# A minibinder for the acetyltransferase NatA

The binder covers a mostly helical surface of NatA, a eukaryotic N-terminal acetyltransferase, where nonpolar and aromatic side chains lie beside charged and polar ones. The binder itself is 64 residues of strands and loops.

Target sequence: MNIRNARPEDLMNMQHCNLLCLPENYQMKYYFYHGLSWPQLSYIAEDENGKIVGYVLAKMEEDPDDVPHGHITSLAVKRSHRRLGLAQKLMDQASRAMIENFNAKYVSLHVRKSPNIMLMEKMLMP

Starting binder: EIEEERKKGVRILRFNFEVIIDGQLRPFLVIVYIYEGEPDPDNPDMAKTELLIFDENGRLIMQD

The predicted pose of the binder on its target:
């Protein structure tokens, strides 16, 4: 099991992984927009055969009235590889990259509380 | 390697990549247009983005 920075050639495989994980489908351009605009903030988890089993996409938010902060836009782990701590490891890698490359002070993400309700959560950096 | 050109608020990125499909290495050419300052109609929290993918024969196989 290996977690590494995503390369442009991995971006197509992230969409495939998301289709297996979530009912909602992002267009391929969504993955390329994030992966090419913030290449430092995208990570994949791959199995021993090099197959993608999870990923994280993130961006930096531009808000002149706030401190520098990032947003995790998509996080997915295949059902077969859940409960192995991969989602937390992927978030940790993206968050560290936000601190190191962009001086992020916190990261936000949307979390599903019910089928129709998404909430924004903020996680403070150490 | 990614080739980038910026023209009048549009980023144009070009790169080649290879994927193993059915045991064979297949090359693709990708061109991405990012229109800074315009929200994407499908994802309003990102810039308008167009994605083109061409196969090894120059045939367009995907357009978002």
């Amino acid at each position: 099991m290996n977690i590494r920075n995503a390369r442009p050639e991995d971006l197509m495989n992230m969409q495939h992984c998301n289709l297996l994980c979530l009912p909602e489908n992002y267009q391929m351009k969504y993955y390329f927009y994030h992966g090419l605009s913030w290449p430092q903030l995208s990570y994949i988890a791959e199995d021993e055969n090099g197959k993608i089993v999870g990923y994280v996409l993130a961006k930096m938010e531009e808000d002149p009235d706030d401190v520098p902060h990032g947003h995790i836009t998509s996080l997915a782990v295949k059902r077969s590889h859940r409960r192995l701590g991969l989602a937390q490891k992927l978030m940790d890698q993206a968050s560290r990259a936000m601190i190191e490359n962009f001086n992020a002070k916190y990261v936000s993400l949307h979390v599903r509380k019910s089928p129709n309700i998404m909430l924004m959560e903020k996680m403070l950096m150490p | 390697e990614i080739e980038e050109e910026r023209k009048k608020g549009v980023r144009i990125l070009r790169f080649n990549f290879e994927v193993i499909i059915d045991g064979q290495l297949r090359p693709f050419l990708v061109i991405v247009y990012i229109y800074e300052g315009e929200p994407d109609p499908d994802n309003p929290d990102m810039a308008k983005t167009e994605l083109l993918i061409f196969d090894e024969n120059g045939r367009l196989i995907m357009q978002d």

None of these binders has been made or tested; all structures and binding effects are computed. Each trial mutates the running best binder, initially the starting one, and is compared with it.

## Trial 1: leucine 13 to phenylalanine

What verdict would you give this mutation for binding the target?

Prediction: Favourable; binding goes up greatly.

On strand 2, Leu13 only grazes target Leu36, whereas phenylalanine packs against it. The larger ring probably fills a nonpolar gap, outweighing the loss of binder Arg11's hydrogen bond to target Ser37. Phe13 is carried forward.

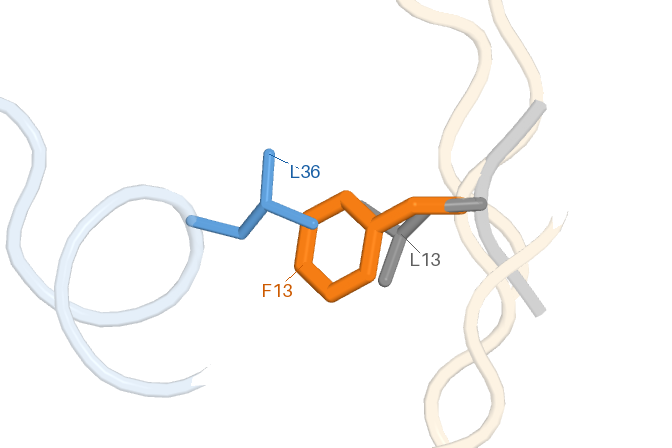
Leucine 13 to phenylalanine beside target Leu36, with the old side chain gray, the new one orange and the target blue. Only one of the repeated predictions is pictured each time, with dashes for its possible hydrogen bonds; only those that persist from model to model count as bonds in the text.

## Trial 2: isoleucine 2 to leucine, valine 30 to tryptophan

What is the expected binding outcome of this pair?

Prediction: Probably much diminished binding.

Ile2, in a loop, meets target Pro8, and Val30, on strand 3, meets target Phe32. The variant cannot be placed reliably and is dropped. Tryptophan may be too bulky, but neither mutation is tried alone.

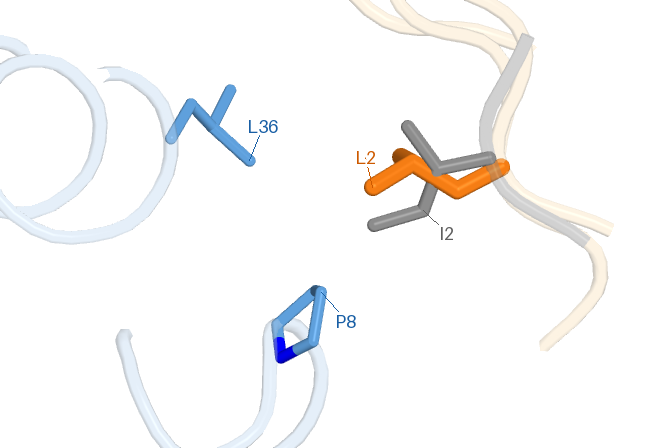
Isoleucine 2 to leucine, with target Pro8 and Leu36.

## Trial 3: threonine 49 to glutamate

Does glutamate here make the binder less effective?

Prediction: Yes, far less effective.

Thr49, on strand 4, lies against target Lys29. Glutamate might seem a natural partner for lysine, yet no dependable complex emerges. Its charge may be costly to bury near the binder's aspartates. Threonine stays.

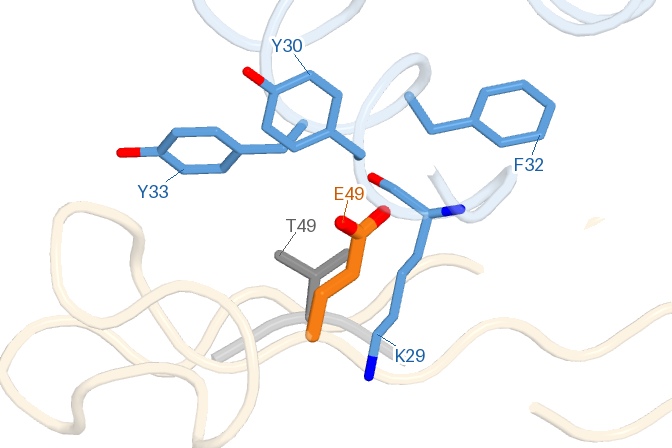
Threonine 49 to glutamate, with target Lys29, Tyr30, Phe32 and Tyr33.

## Trial 4: methionine 46 to leucine, leucine 51 to phenylalanine

Is binding diminished in this variant?

Prediction: Yes, diminished.

Loop residue 46 keeps target Tyr30 and Tyr33 but trades Lys29 for His34, while residue 51, on strand 4, keeps target Met28, Lys29 and Phe32. Binder Asp42 loses packing against target Gln27 and Lys29, and binder Asp45 its backbone hydrogen bond to target Lys59. Either mutation could be disturbing the loop; neither is kept.

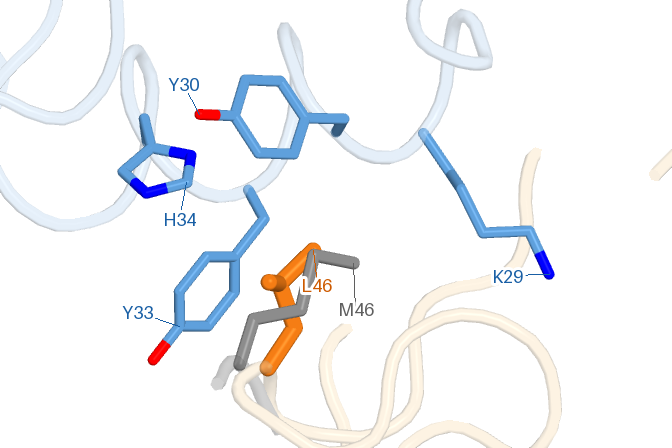
Methionine 46 to leucine, with target Lys29, Tyr30, Tyr33 and His34.

## Trial 5: phenylalanine 17 to leucine

How would you judge leucine here?

Prediction: Favourable; binding goes up.

On strand 2, Phe17 contacts target Glu9 and Met12. Leucine keeps both and adds Pro8, so a branched side chain may fit this helix better than a flat ring. Leu17 joins the running best.

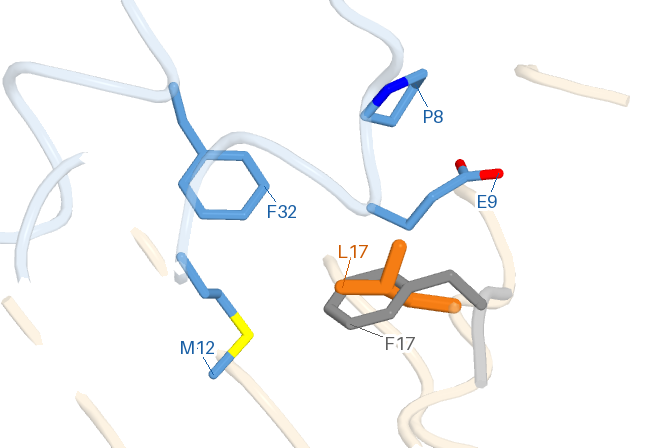
Phenylalanine 17 to leucine, with target Pro8, Glu9, Met12 and Phe32.

## Trial 6: aspartate 64 to glutamine

What binding outcome would you expect from this mutation?

Prediction: Probably diminished binding.

At the end of strand 5, either residue hydrogen-bonds to the backbone of target Met28 and Lys29 and rests against Lys29. The variant even adds contacts, from binder Asn43 to target Tyr30 and binder Thr49 to target Lys29, so the contacts do not explain the decline. Aspartate stays.

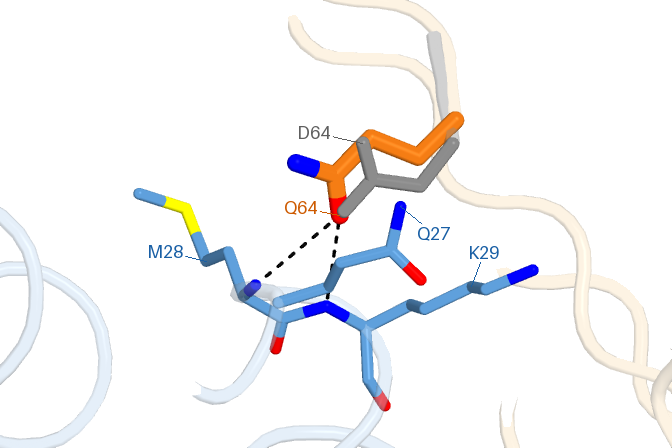
Aspartate 64 to glutamine, with target Gln27, Met28 and Lys29.

## Trial 7: alanine 47 to leucine

Does this mutation render the binder less effective?

Prediction: No; about equally effective.

Both side chains reach from the loop to target Tyr33. Leucine's extra bulk finds no new partner, which may be why it adds little. It is not kept.

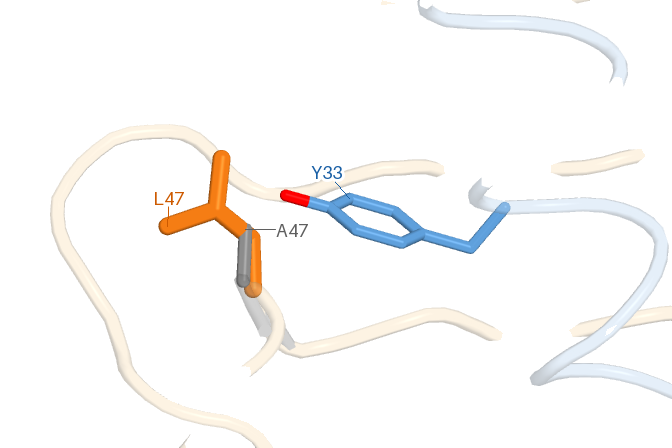
Alanine 47 to leucine, with target Tyr33.

## Trial 8: phenylalanine 15 to methionine, alanine 47 to proline

Is binding diminished with these mutations?

Prediction: No; it is enhanced.

On strand 2, Met15 retains target Phe32 and Leu36 but gives up Pro8. Pro47, like alanine, meets target Tyr33. Binder Ile20 and Thr49 gain backbone hydrogen bonds to target Asn13 and Lys29 respectively, and binder Phe28 reaches target Met12. Flexible methionine may let the strands settle, or proline may stiffen the loop; their effects cannot be separated. Both are carried forward.

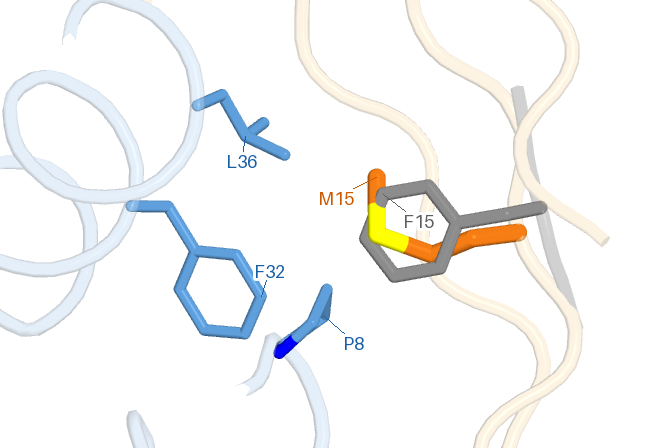
Phenylalanine 15 to methionine, with target Pro8, Phe32 and Leu36.

## Trial 9: proline 27 to lysine

What is your verdict on lysine here?

Prediction: Neutral; binding is essentially flat.

Neither residue at this strand 3 position touches the target consistently, so the new charge probably has no partner there. Proline stays.

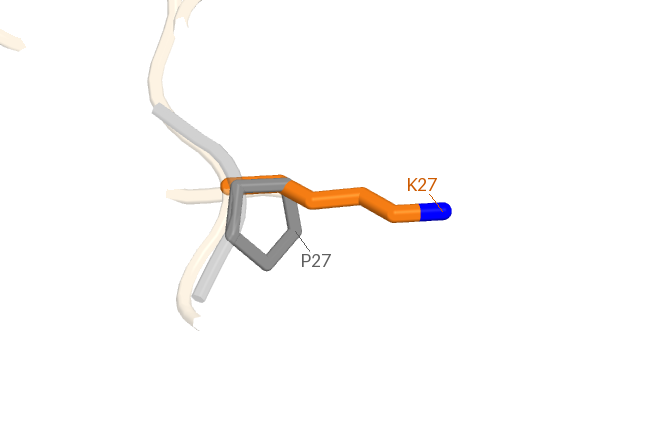
Proline 27 to lysine, with no target residue near enough to draw.

## Trial 10: isoleucine 53 to threonine

What is the expected outcome for binding?

Prediction: Probably greatly diminished binding.

Ile53, on strand 4, presses against target Met12. With threonine, the binder's placement becomes uncertain. A smaller, polar side chain plausibly covers nonpolar methionine poorly. Isoleucine stays.

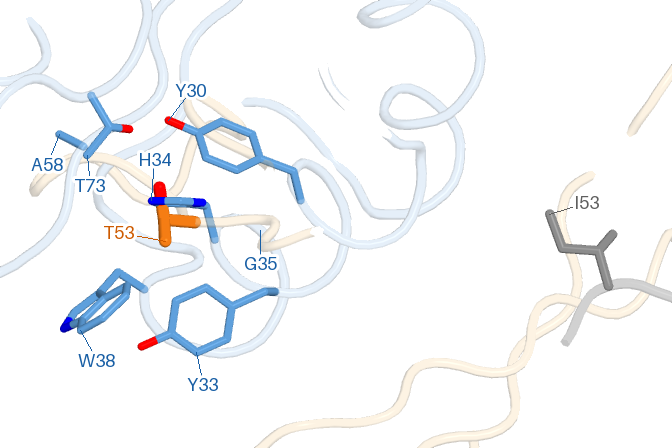
Isoleucine 53 to threonine, with the variant overlaid on the earlier design's pose and target residues including Tyr30, Tyr33, His34 and Trp38.

## Trial 11: isoleucine 34 to valine, aspartate 64 to asparagine

Does this pair make the binder less effective?

Prediction: Yes, less effective.

On strand 3, Val34 still meets target Tyr33. Asn64 stays against target Lys29 but loses the hydrogen bonds to the Met28 and Lys29 backbone, and binder Ile20 loses its bond to target Asn13. These losses may outweigh new packing by binder Ile2 and Leu17, though neither mutation is isolated. Both are dropped.

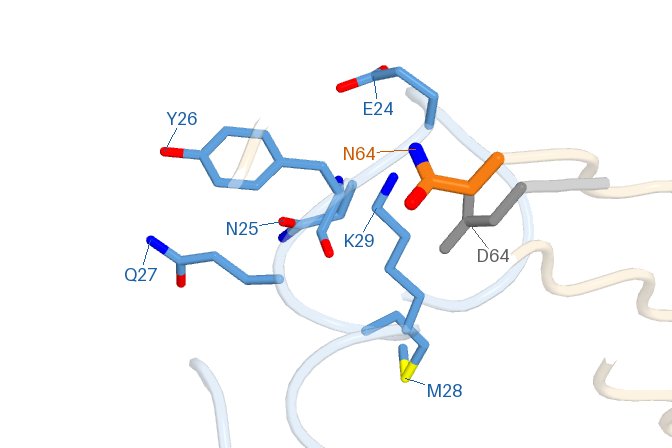
Aspartate 64 to asparagine, with target Glu24 through Lys29.

## Trial 12: methionine 46 to tryptophan, methionine 62 to leucine

Is binding diminished when both methionines are replaced?

Prediction: Yes, sharply diminished.

Met46 covers target Lys29, Tyr30 and Tyr33, and Met62, on strand 5, covers target Met28. The mutated binder shifts, leaving Trp46 brushing target His16 and Leu62 brushing target Pro8. Binder Asp40 and Asp42 lose their salt bridges to target Lys29. Tryptophan's bulk is a possible, unproven cause. Both methionines stay.

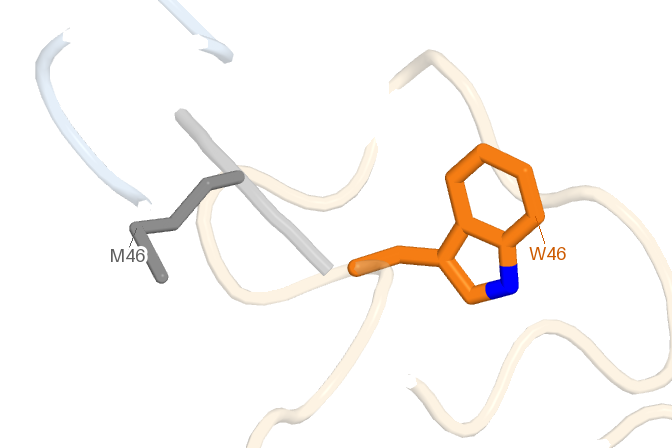
Methionine 46 to tryptophan, with the old binder overlaid on the new pose and no target residue near enough to draw.

## Trial 13: aspartate 64 to glutamine

How would you judge this mutation now that the binder carries Met15 and Pro47?

Prediction: Neutral; binding is roughly flat.

Glutamine preserves aspartate's hydrogen bonds and extends its packing from target Lys29 to Gln27 and Met28. The contrast with trial 6 suggests that its effect depends on the rest of the binder. Aspartate stays.

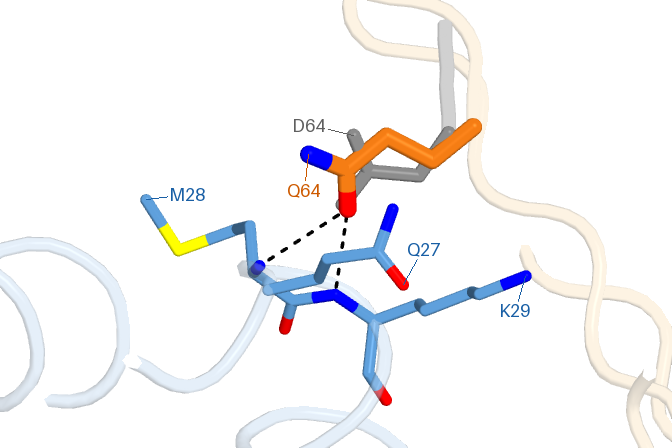
Aspartate 64 to glutamine, with target Gln27, Met28 and Lys29.

## Trial 14: glutamate 18 to lysine, isoleucine 20 to histidine

What outcome do you expect from this pair?

Prediction: Probably unchanged binding.

On strand 2, residue 18 only skims target Glu9, whatever its charge. Residue 20 keeps its backbone hydrogen bond to target Asn13, which presumably depends little on the side chain. Neither mutation is kept.

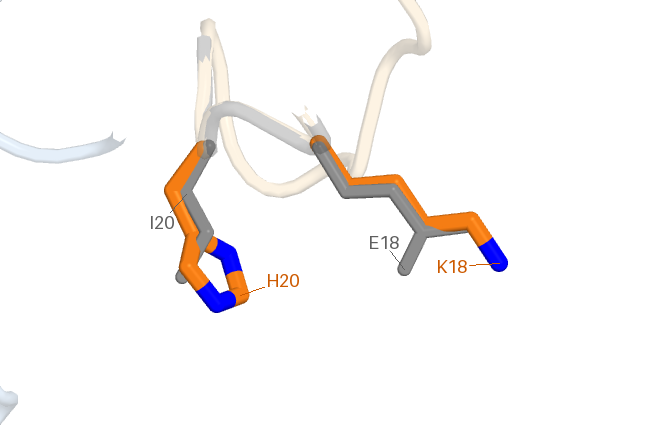
Isoleucine 20 to histidine and glutamate 18 to lysine, with no target residue near enough to draw.

## Trial 15: threonine 49 to valine

Does valine here leave the binder less effective?

Prediction: No; about as effective.

Valine loses the backbone hydrogen bond to target Lys29 but still packs there and adds Tyr33. Other changes may also balance: binder Asp40 gains a hydrogen bond to target Tyr30, for example, while binder Asp42 loses its salt bridge. Unlike glutamate, valine matches threonine's size, which may explain the tolerance. Threonine stays.

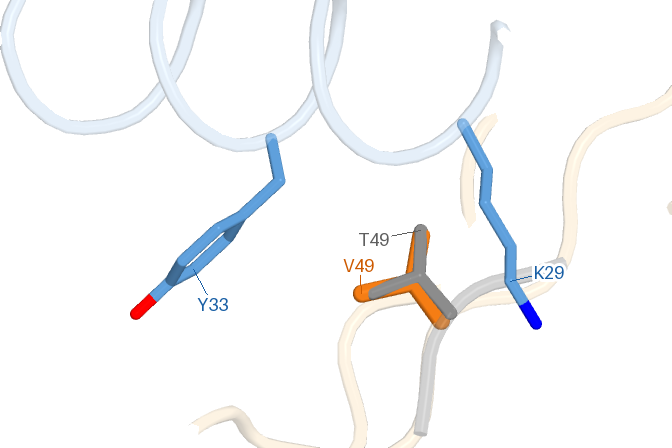
Threonine 49 to valine, with target Lys29 and Tyr33.

## Trial 16: leucine 17 to histidine, valine 30 to tyrosine

Is binding diminished by this pair?

Prediction: Yes, diminished.

In the running best, Leu17 touches target Pro8, Glu9 and Phe32; histidine touches Glu9 and Met12. Binder Tyr30 keeps target Phe32 and adds Met12. The contacts gained in trial 8 disappear, suggesting that one or both rings crowd this nonpolar patch. Neither is kept.

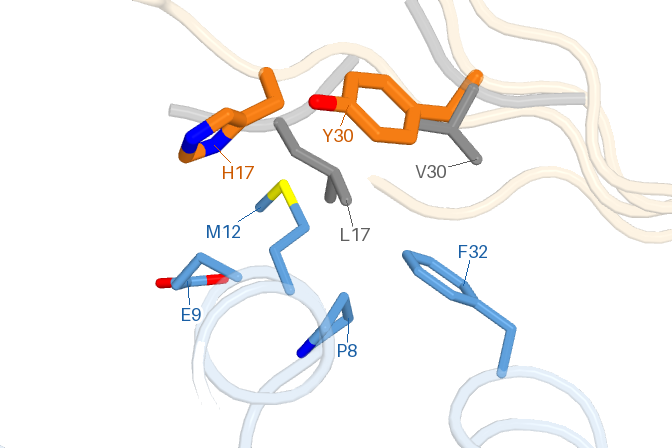
Leucine 17 to histidine and valine 30 to tyrosine, with target Pro8, Glu9, Met12 and Phe32.

## The overall best design

The best design comes from trial 8 and is predicted to bind far better than the start. It combines leucine 13 to phenylalanine, phenylalanine 15 to methionine, phenylalanine 17 to leucine and alanine 47 to proline.

Final binder: EIEEERKKGVRIFRMNLEVIIDGQLRPFLVIVYIYEGEPDPDNPDMPKTELLIFDENGRLIMQD

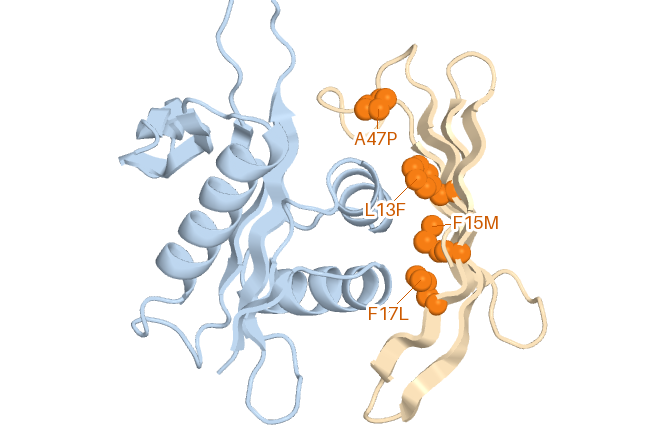
The final complex, with the target pale blue, the binder pale orange and side chains that differ from the start as orange spheres.

## What this target wants

The predictions favour a nonpolar face sized to fit the target's helices. That means aromatic Phe13 on target Leu36; Met15, Leu17, Val30, Val32 and Leu51 around target Phe32; and Ile53 on target Met12. Binder Ile34, Met46 and Pro47 cover target Tyr33, and binder Met62 covers target Met28.

Around target Lys29, they favour acidic binder residues at 40 and 42, a compact one at 49, and a hydrogen-bonding one at 64, where neither amide improves on aspartate. Binder positions 18, 20 and 27 appear tolerant.

They argue against glutamate at binder position 49 and threonine at 53. Large rings at 30 and replacements for Met46 also look best avoided, although that evidence comes only from paired mutations.